# Mutating a nanobody against a Geodermatophilaceae STAS domain protein

Target, a STAS domain-containing protein from Geodermatophilaceae: MMLSETVDLRFGVIRARGHLTAQGADLLRGTADSLRGSGHSRVVLDLGGVRAADASGLDVLRALRDDFAEDGGELVVQHLARLTAEPV

Starting nanobody (VHH): QVQLVESGGGMVQPGGSLRLSCAASGFSFEYRLMSWVRRAPGKGPEWVSYIFAFTGRALYADSVKGRFTISRDNAKNTLYLQMNSLKPEDTALYYCARGGTRFTRARYWGQGTQVTVSS

A model of the two together, with the target as the first chain:
């Protein structure tokens, strides 16, 4: 299963679709780093189009969020709760 | 606490090879992007390479492409840099870093290991 993305360069938004695996999270990392390098200290990751996530994918994503915070930026992850299959 | 310990530096002639290692502890190495950064005499830090956590996809500075290979062994919490066809301009203090790309700075890095390339 593959993760795909579209990027709104103007607002620093990544819209992901498909399955969030560790491989997918690595892809999102590359895109987020590029947006950070273009001057977006706050990057939005919209997971509304993601159908499923595995534990490794979520762990890599959390590490990415930590790395952004360590560099003084922020990675805002939207629609994450839906993917954990956790009751709200 | 985060610890990164580089080793494998040394003196080598132009055209030679070295393999650097970085032992990591104090964090979940397998989930983190890792990088190598170097500092040549009288110069600021220069990003060399980074490797993604899972896919093993690697990116390189143009100055080292085709000569350097970054790799990782997640079971051993170890990052590597194989340096071939070394040039005098590769002389630098090489740091292992957690995070850090050509676009973002790493907060955590080690003490560095010296690589000297001279005749």
């Amino acid at each position: 299963m593959m993760l795909s993305e579209t990027v709104d360069l103007r607002f620093g938004v990544i819209r992901a679709r498909g399955h969030l695996t560790a491989q997918g999270a690595d892809l999102l990392r590359g895109t987020a780093d590029s947006l950070r390098g273009s001057g977006h200290s706050r990057v939005v990751l919209d997971l509304g189009g993601v159908r499923a996530a595995d534990a490794s994918g979520l762990d890599v994503l959390r590490a990415l969020r930590d790395d952004f915070a360590e560099d003084g930026g922020e990675l805002v992850v939207q629609h994450l709760a839906r993917l954990t299959a956790e009751p709200v | 606490q985060v610890q990164l310990v580089e080793s494998g530096g040394g003196m080598v002639q132009p055209g030679g090879s070295l393999r650097l290692s970085c032992a990591a502890s104090g964090f979940s190495f397998e989930y983190r992007l890792m990088s190598w950064v170097r500092r040549a005499p009288g110069k600021g830090p220069e990003w060399v390479s980074y490797i993604f956590a899972f896919t093993g996809r690697a990116l390189y500075a143009d100055s080292v492409k085709g000569r350097f290979t970054i790799s990782r062994d997640n079971a051993k919490n170890t990052l590597y840099l194989q340096m071939n066809s070394l040039k005098p301009e590769d002389t630098a203090l090489y740091y292992c870093a957690r995070g850090g790309t050509r676009f973002t700075r790493a907060r955590y890095w080690g003490q560095g290991t010296q690589v000297t390339v001279s005749s």

The site was a largely acidic, helical surface spanning target residues Ala22 to Gly37 and Ser56 to Asp71. The nanobody's CDR1 loop reached both stretches, CDR2 sat by target Asp26, and CDR3 covered target Asp33 and Glu70. Numbering is sequential along each chain and follows no antibody scheme.

All structures and binding outcomes here were computed, and none was measured. Each round was compared with the incumbent, the best design up to that point.

## Round 1: T55H

Thr55 in CDR2 touched target Gln23 and Asp26, hydrogen-bonding to the latter through both backbone and side chain. The model estimated that T55H diminished binding. The variant could not be placed reliably, but losing the threonine hydroxyl was a plausible cause.

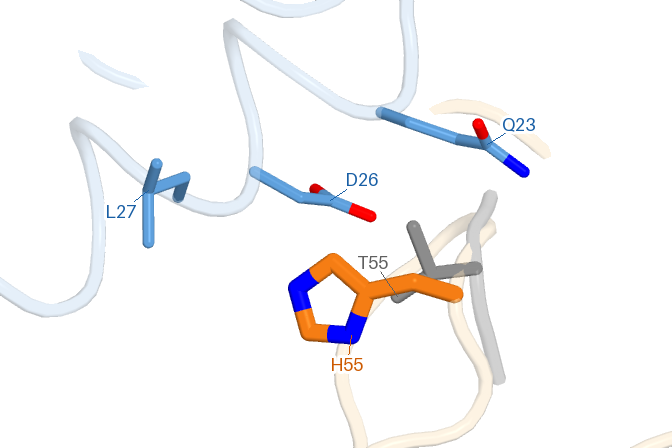
T55H, with the old side chain in gray, the new one in orange, and target Gln23, Asp26 and Leu27 in blue. Here and below, any dashes link polar atoms that lie close in one sampled model; some don't hold up in repeat predictions, and the text doesn't count them.

## Round 2: Y31R

Tyr31 in CDR1 lay against target Asp59 and hydrogen-bonded to it. The Y31R substitution reduced predicted affinity. No dependable pose emerged. An aromatic ring may have mattered more here than a charge complementary to the aspartate.

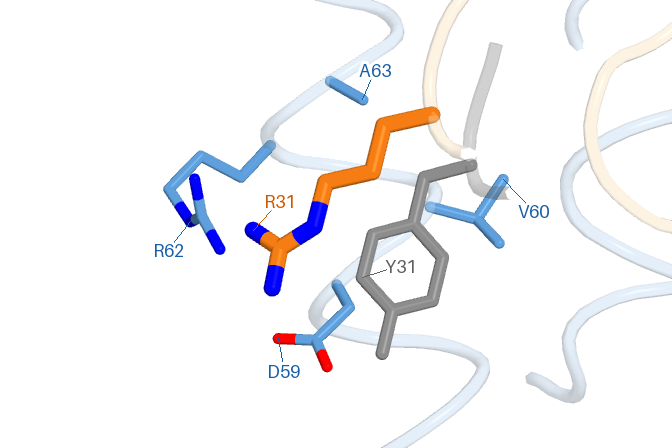
Y31R beside target Asp59, Val60, Arg62 and Ala63.

## Round 3: F52Y

Phe52 in CDR2 rested on target Asp26. The short version for F52Y: better predicted binding, and a new incumbent. Tyrosine kept that contact and reached target Gly30, so the added hydroxyl probably extended the fit along the helix.

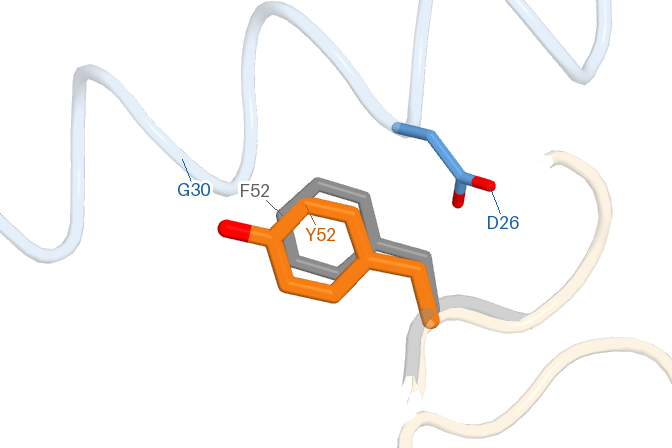
F52Y with target Asp26 and Gly30.

## Round 4: L33E

Leu33 in CDR1 leaned on target Arg29. By the model's estimate, L33E sharply diminished binding, and the pose was uncertain. Although glutamate can pair with arginine, this spot seemed to prefer nonpolar bulk.

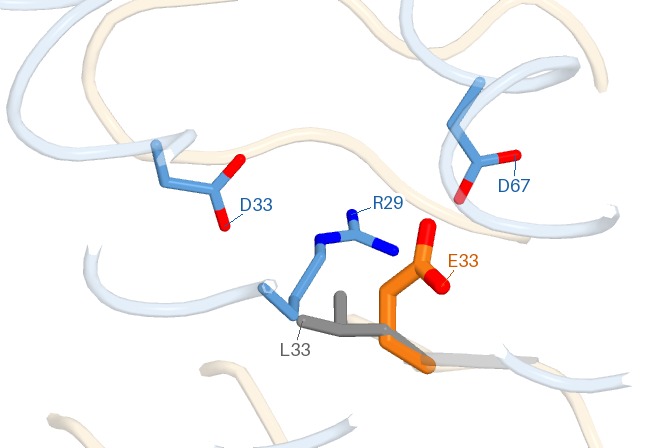
L33E overlaid on the incumbent's pose, near target Arg29, Asp33 and Asp67.

## Round 5: Y31F

The nanobody's Tyr31 now touched target Val60 as well as its hydrogen-bond partner, Asp59. Y31F enhanced predicted affinity and was carried forward alongside F52Y. Phenylalanine gave up the hydrogen bond but covered target Ser56, Asp59 and Val60, while nanobody Tyr52 gained contact with target Arg29. Ring packing apparently counted for more than the hydroxyl.

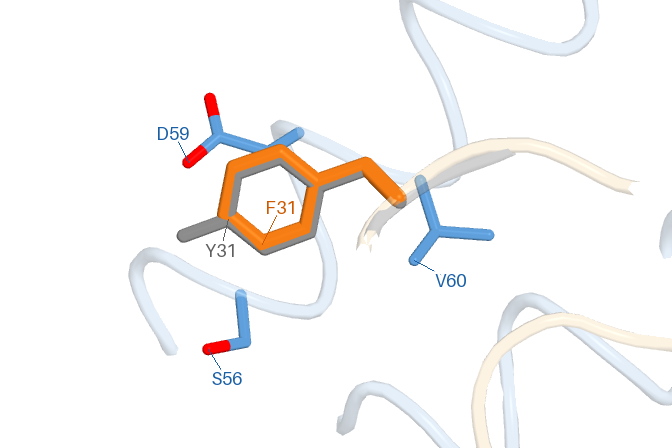
Y31F among target Ser56, Asp59 and Val60.

## Round 6: A53P

Ala53 in CDR2 only grazed target Asp26. In short, A53P was expected to bind far worse. Proline pressed against that aspartate and hydrogen bonds appeared elsewhere, but nanobody Phe31, Arg105 and Tyr108 lost contacts with target Ser56, Asp71 and Glu70, respectively. The rigid ring may have shifted how the nanobody sat.

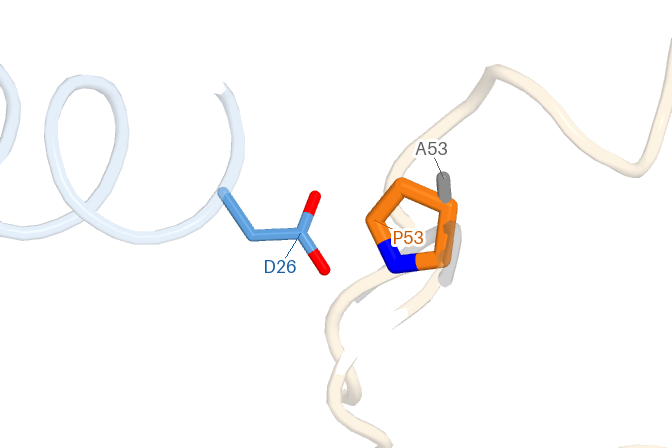
A53P next to target Asp26.

## Round 7: F54G

Phe54 in CDR2 contacted target Ala22 and Val60, with a backbone hydrogen bond to Asp26. The model estimated that F54G boosted binding, so the mutation joined the incumbent. Gly54 made backbone hydrogen bonds to target Gln23 and Asp26, though nanobody Tyr52 left target Gly30. Removing the side chain probably let the loop settle closer.

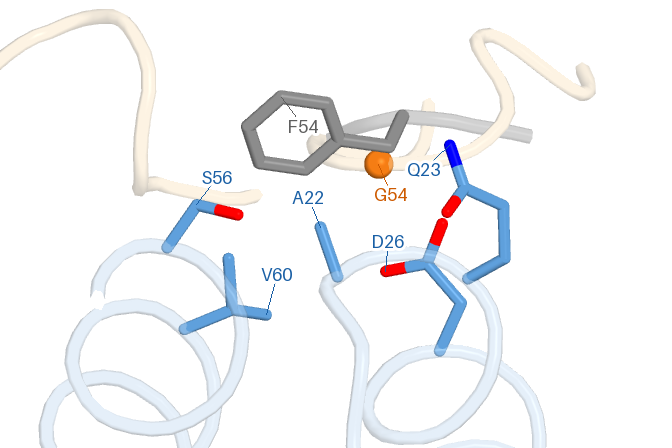
F54G with target Ala22, Gln23, Asp26 and Val60.

## Round 8: L33A

Nanobody Leu33 still lay against target Arg29. The L33A substitution greatly reduced computed affinity. Alanine kept that contact, while others around the interface came and went without clearly explaining the drop. As with glutamate, the loss of leucine's nonpolar bulk was a reasonable suspect.

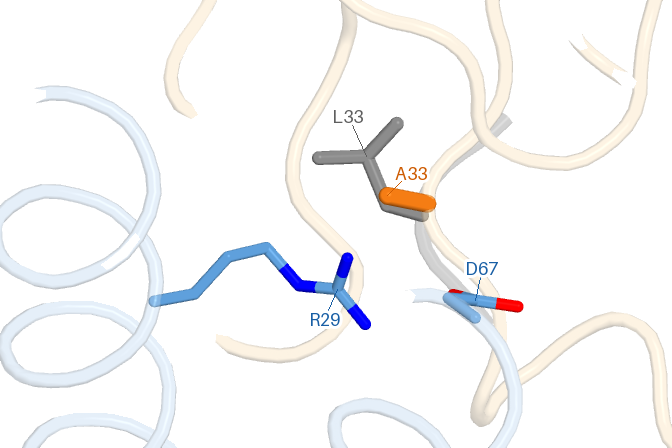
L33A near target Arg29 and Asp67.

## Round 9: Y108H

Tyr108 in CDR3 rested against target Glu70. The prediction for Y108H: about the same binding, so tyrosine stayed. Histidine hardly reached the glutamate, suggesting that this contact contributed little.

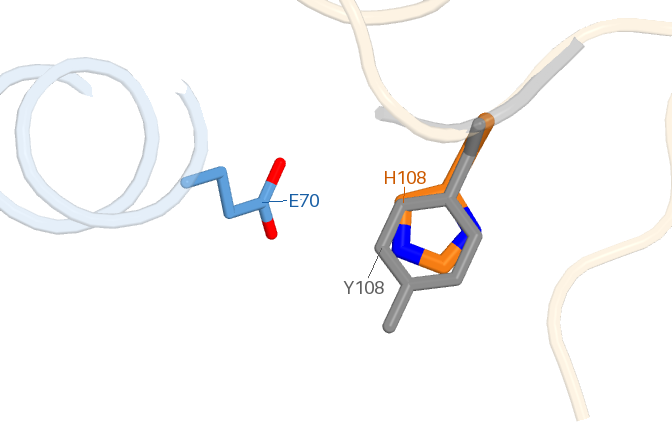
Y108H beside target Glu70.

## Round 10: R32V

Arg32 in CDR1 touched target Ala63 and formed a salt bridge with Asp67. The model indicated that R32V weakened binding severely. It gave no trustworthy pose, but short, uncharged valine could not have supplied that salt bridge.

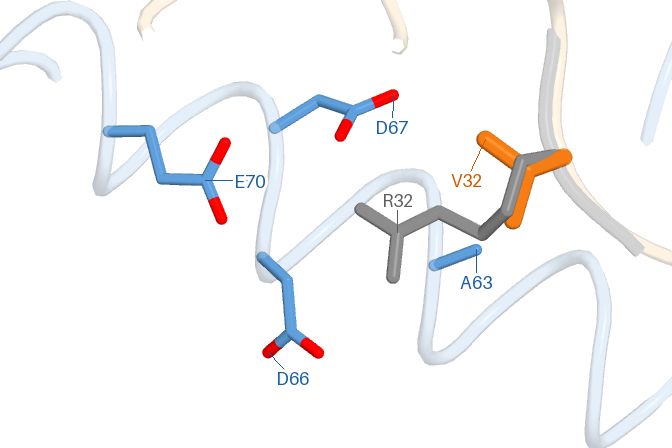
R32V overlaid on the incumbent's pose, with target Ala63, Asp66, Asp67 and Glu70.

## Round 11: T55R

Nanobody Thr55 still contacted target Gln23 and hydrogen-bonded to Asp26. Substituting arginine cut predicted affinity steeply and left the placement unresolved. Despite its complementary charge, arginine was probably too long to replace a close-range hydroxyl.

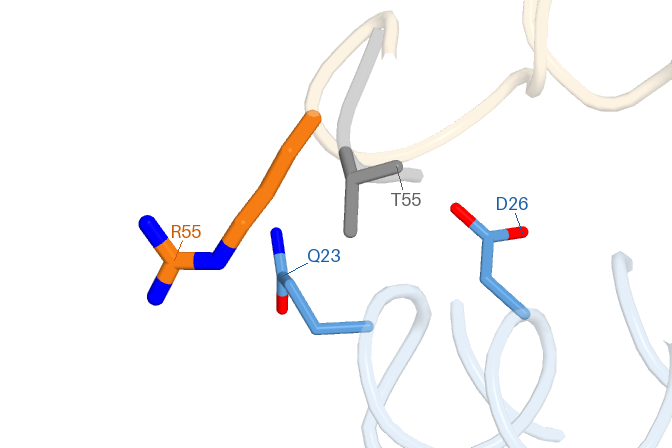
T55R overlaid on the incumbent's pose, by target Gln23 and Asp26.

## Round 12: Y108K

Nanobody Tyr108 lay alongside target Glu70. The short version for Y108K: essentially no predicted change, and the incumbent stood. Lysine merely brushed the glutamate, and nanobody Thr104 lost contact with target Asp71. Position 108 again looked tolerant, with no evident reward for positive charge.

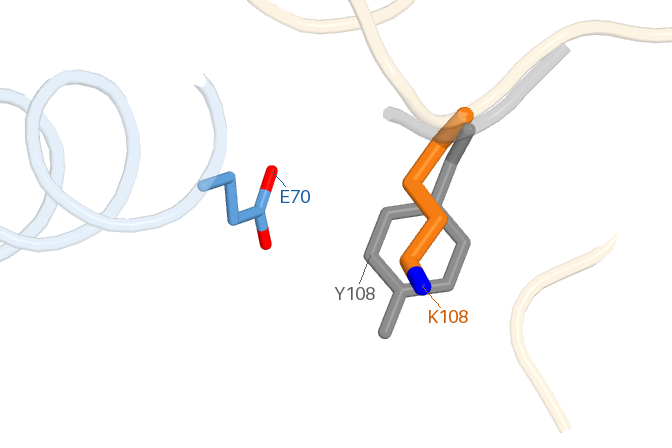
Y108K beside target Glu70.

## Round 13: G54V

Gly54 in CDR2 made backbone hydrogen bonds to target Gln23 and Asp26. The model estimated that G54V greatly diminished binding. Valine touched target Ala22 and Asp26 but lost the Gln23 bond, and contacts shifted in both other loops. Like phenylalanine, it may have blocked the backbone approach that glycine allowed.

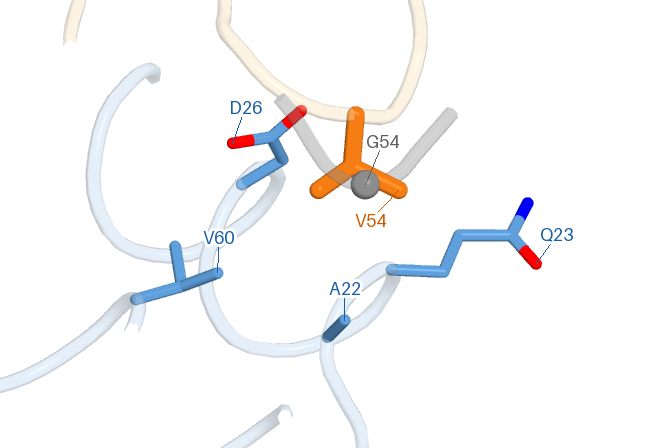
G54V with target Ala22, Gln23, Asp26 and Val60.

## Round 14: A53K

In this incumbent, nanobody Ala53 sat against target Val60. The A53K substitution lowered modelled affinity by a wide margin. No reliable pose was found, and a long, charged side chain probably lacked room there.

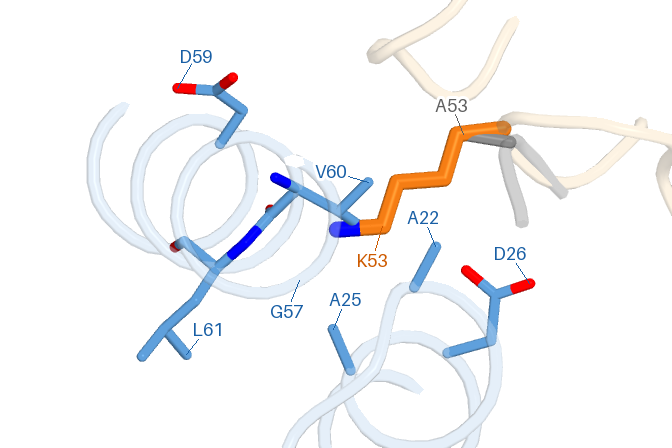
A53K overlaid on the incumbent's pose, near target Ala22, Asp26, Asp59 and Val60.

## Round 15: F103L

Phe103 in CDR3 spread across target Asp33, Ser34 and Gly37. In brief, F103L was predicted to bind worse. Leucine retained only the serine contact, and nanobody Thr104 traded target Asp71 for Asp33. A flat ring likely covered the helix surface exposed at the glycine better than a branched chain.

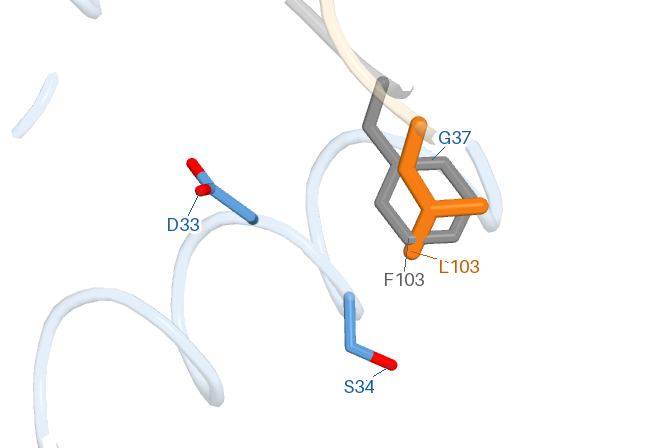
F103L with target Asp33, Ser34 and Gly37.

## Round 16: T55E

Thr55 in CDR2 met target Gln23 and hydrogen-bonded to Asp26. According to the model, T55E weakened binding drastically. Glutamate kept only the Gln23 contact and was presumably repelled by the aspartate. Together with histidine and arginine, it pointed to a need for a compact hydrogen-bond donor.

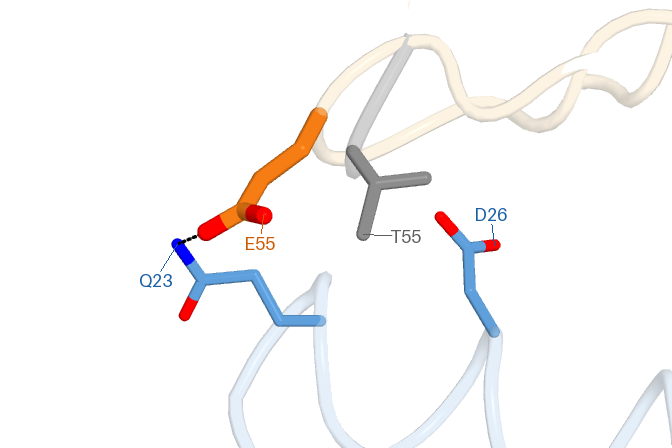
T55E by target Gln23 and Asp26.

## Round 17: T101Y

Thr101 in CDR3 touched target Asp33. The T101Y substitution strongly reduced predicted affinity. Tyrosine kept that contact and added a backbone hydrogen bond to target Asp71, but nanobody Phe103 came away from target Asp33, Ser34 and Gly37. The extra bulk seemed to displace a more valuable neighbor.

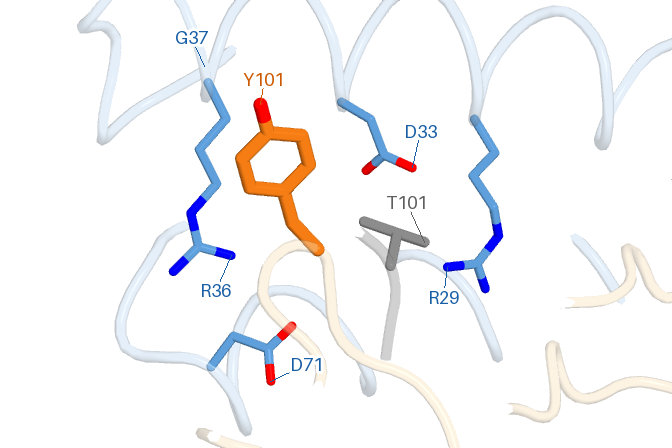
T101Y among target Arg29, Asp33, Arg36, Gly37 and Asp71.

## Round 18: A53Y

Nanobody Ala53 was in contact with target Val60. The short version for A53Y: far worse predicted binding. Its binding geometry remained unclear. With proline and lysine also disfavored, the position appeared to accept little more than a methyl group.

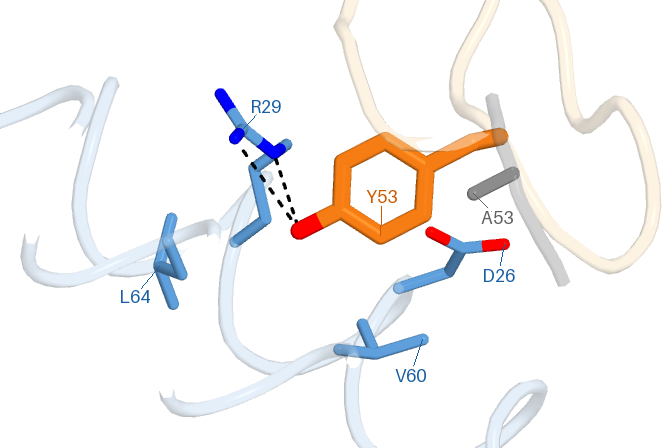
A53Y near target Asp26, Arg29, Val60 and Leu64.

## Round 19: R32F

Nanobody Arg32 lay over target Ala63 and paired with Asp67. The model estimated that R32F caused a large loss of binding. Phenylalanine touched both residues without a salt bridge, and nanobody Phe31 lost target Ser56. Taken with valine, this suggested that packing could not replace arginine's charge.

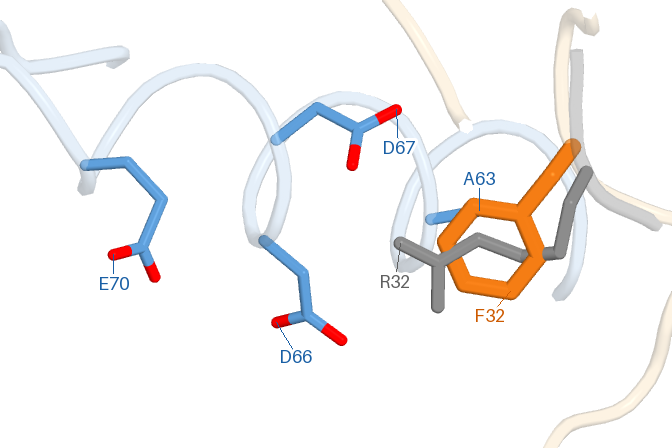
R32F with target Ala63, Asp66, Asp67 and Glu70.

## The best design and what the target wants

The last incumbent combined Y31F, F52Y and F54G, and was predicted to bind far better than the start, with a confidently modelled interface.

Its sequence: QVQLVESGGGMVQPGGSLRLSCAASGFSFEFRLMSWVRRAPGKGPEWVSYIYAGTGRALYADSVKGRFTISRDNAKNTLYLQMNSLKPEDTALYYCARGGTRFTRARYWGQGTQVTVSS

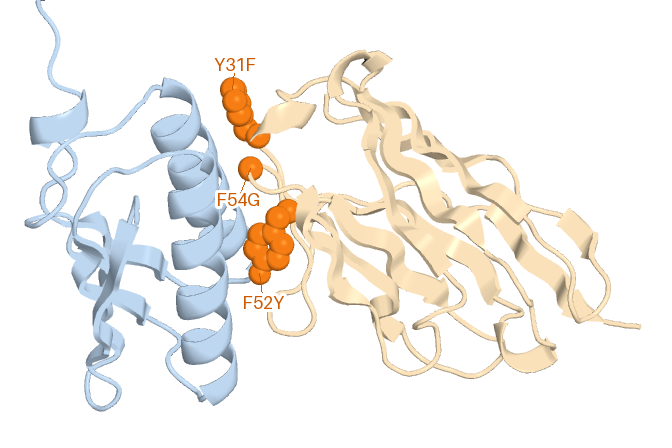
The final complex, with the target in pale blue, the nanobody in pale orange, and side chains that differ from the start as orange spheres.

In CDR1, the predictions favored phenylalanine at 31 over target Ser56, Asp59 and Val60, arginine at 32 to pair with target Asp67, and leucine at 33 against target Arg29.

In CDR2, they favored a close fit around target Asp26: tyrosine at 52, a small alanine at 53, glycine at 54 for backbone hydrogen bonding, and threonine's hydroxyl at 55.

In CDR3, they preferred phenylalanine at 103 across target Asp33, Ser34 and Gly37, with a compact threonine at 101, while position 108 tolerated histidine or lysine. Nanobody Arg98 formed a salt bridge with target Glu70, but its importance went untested.

The predictions argued against adding bulk at 53, 54, 55 or 101, shrinking Leu33, or removing the charge at 32. Placing an opposite charge near a charged target residue, as at 31, 33, 55 and 108, never improved predicted binding, so shape and existing hydrogen bonds appeared to come first.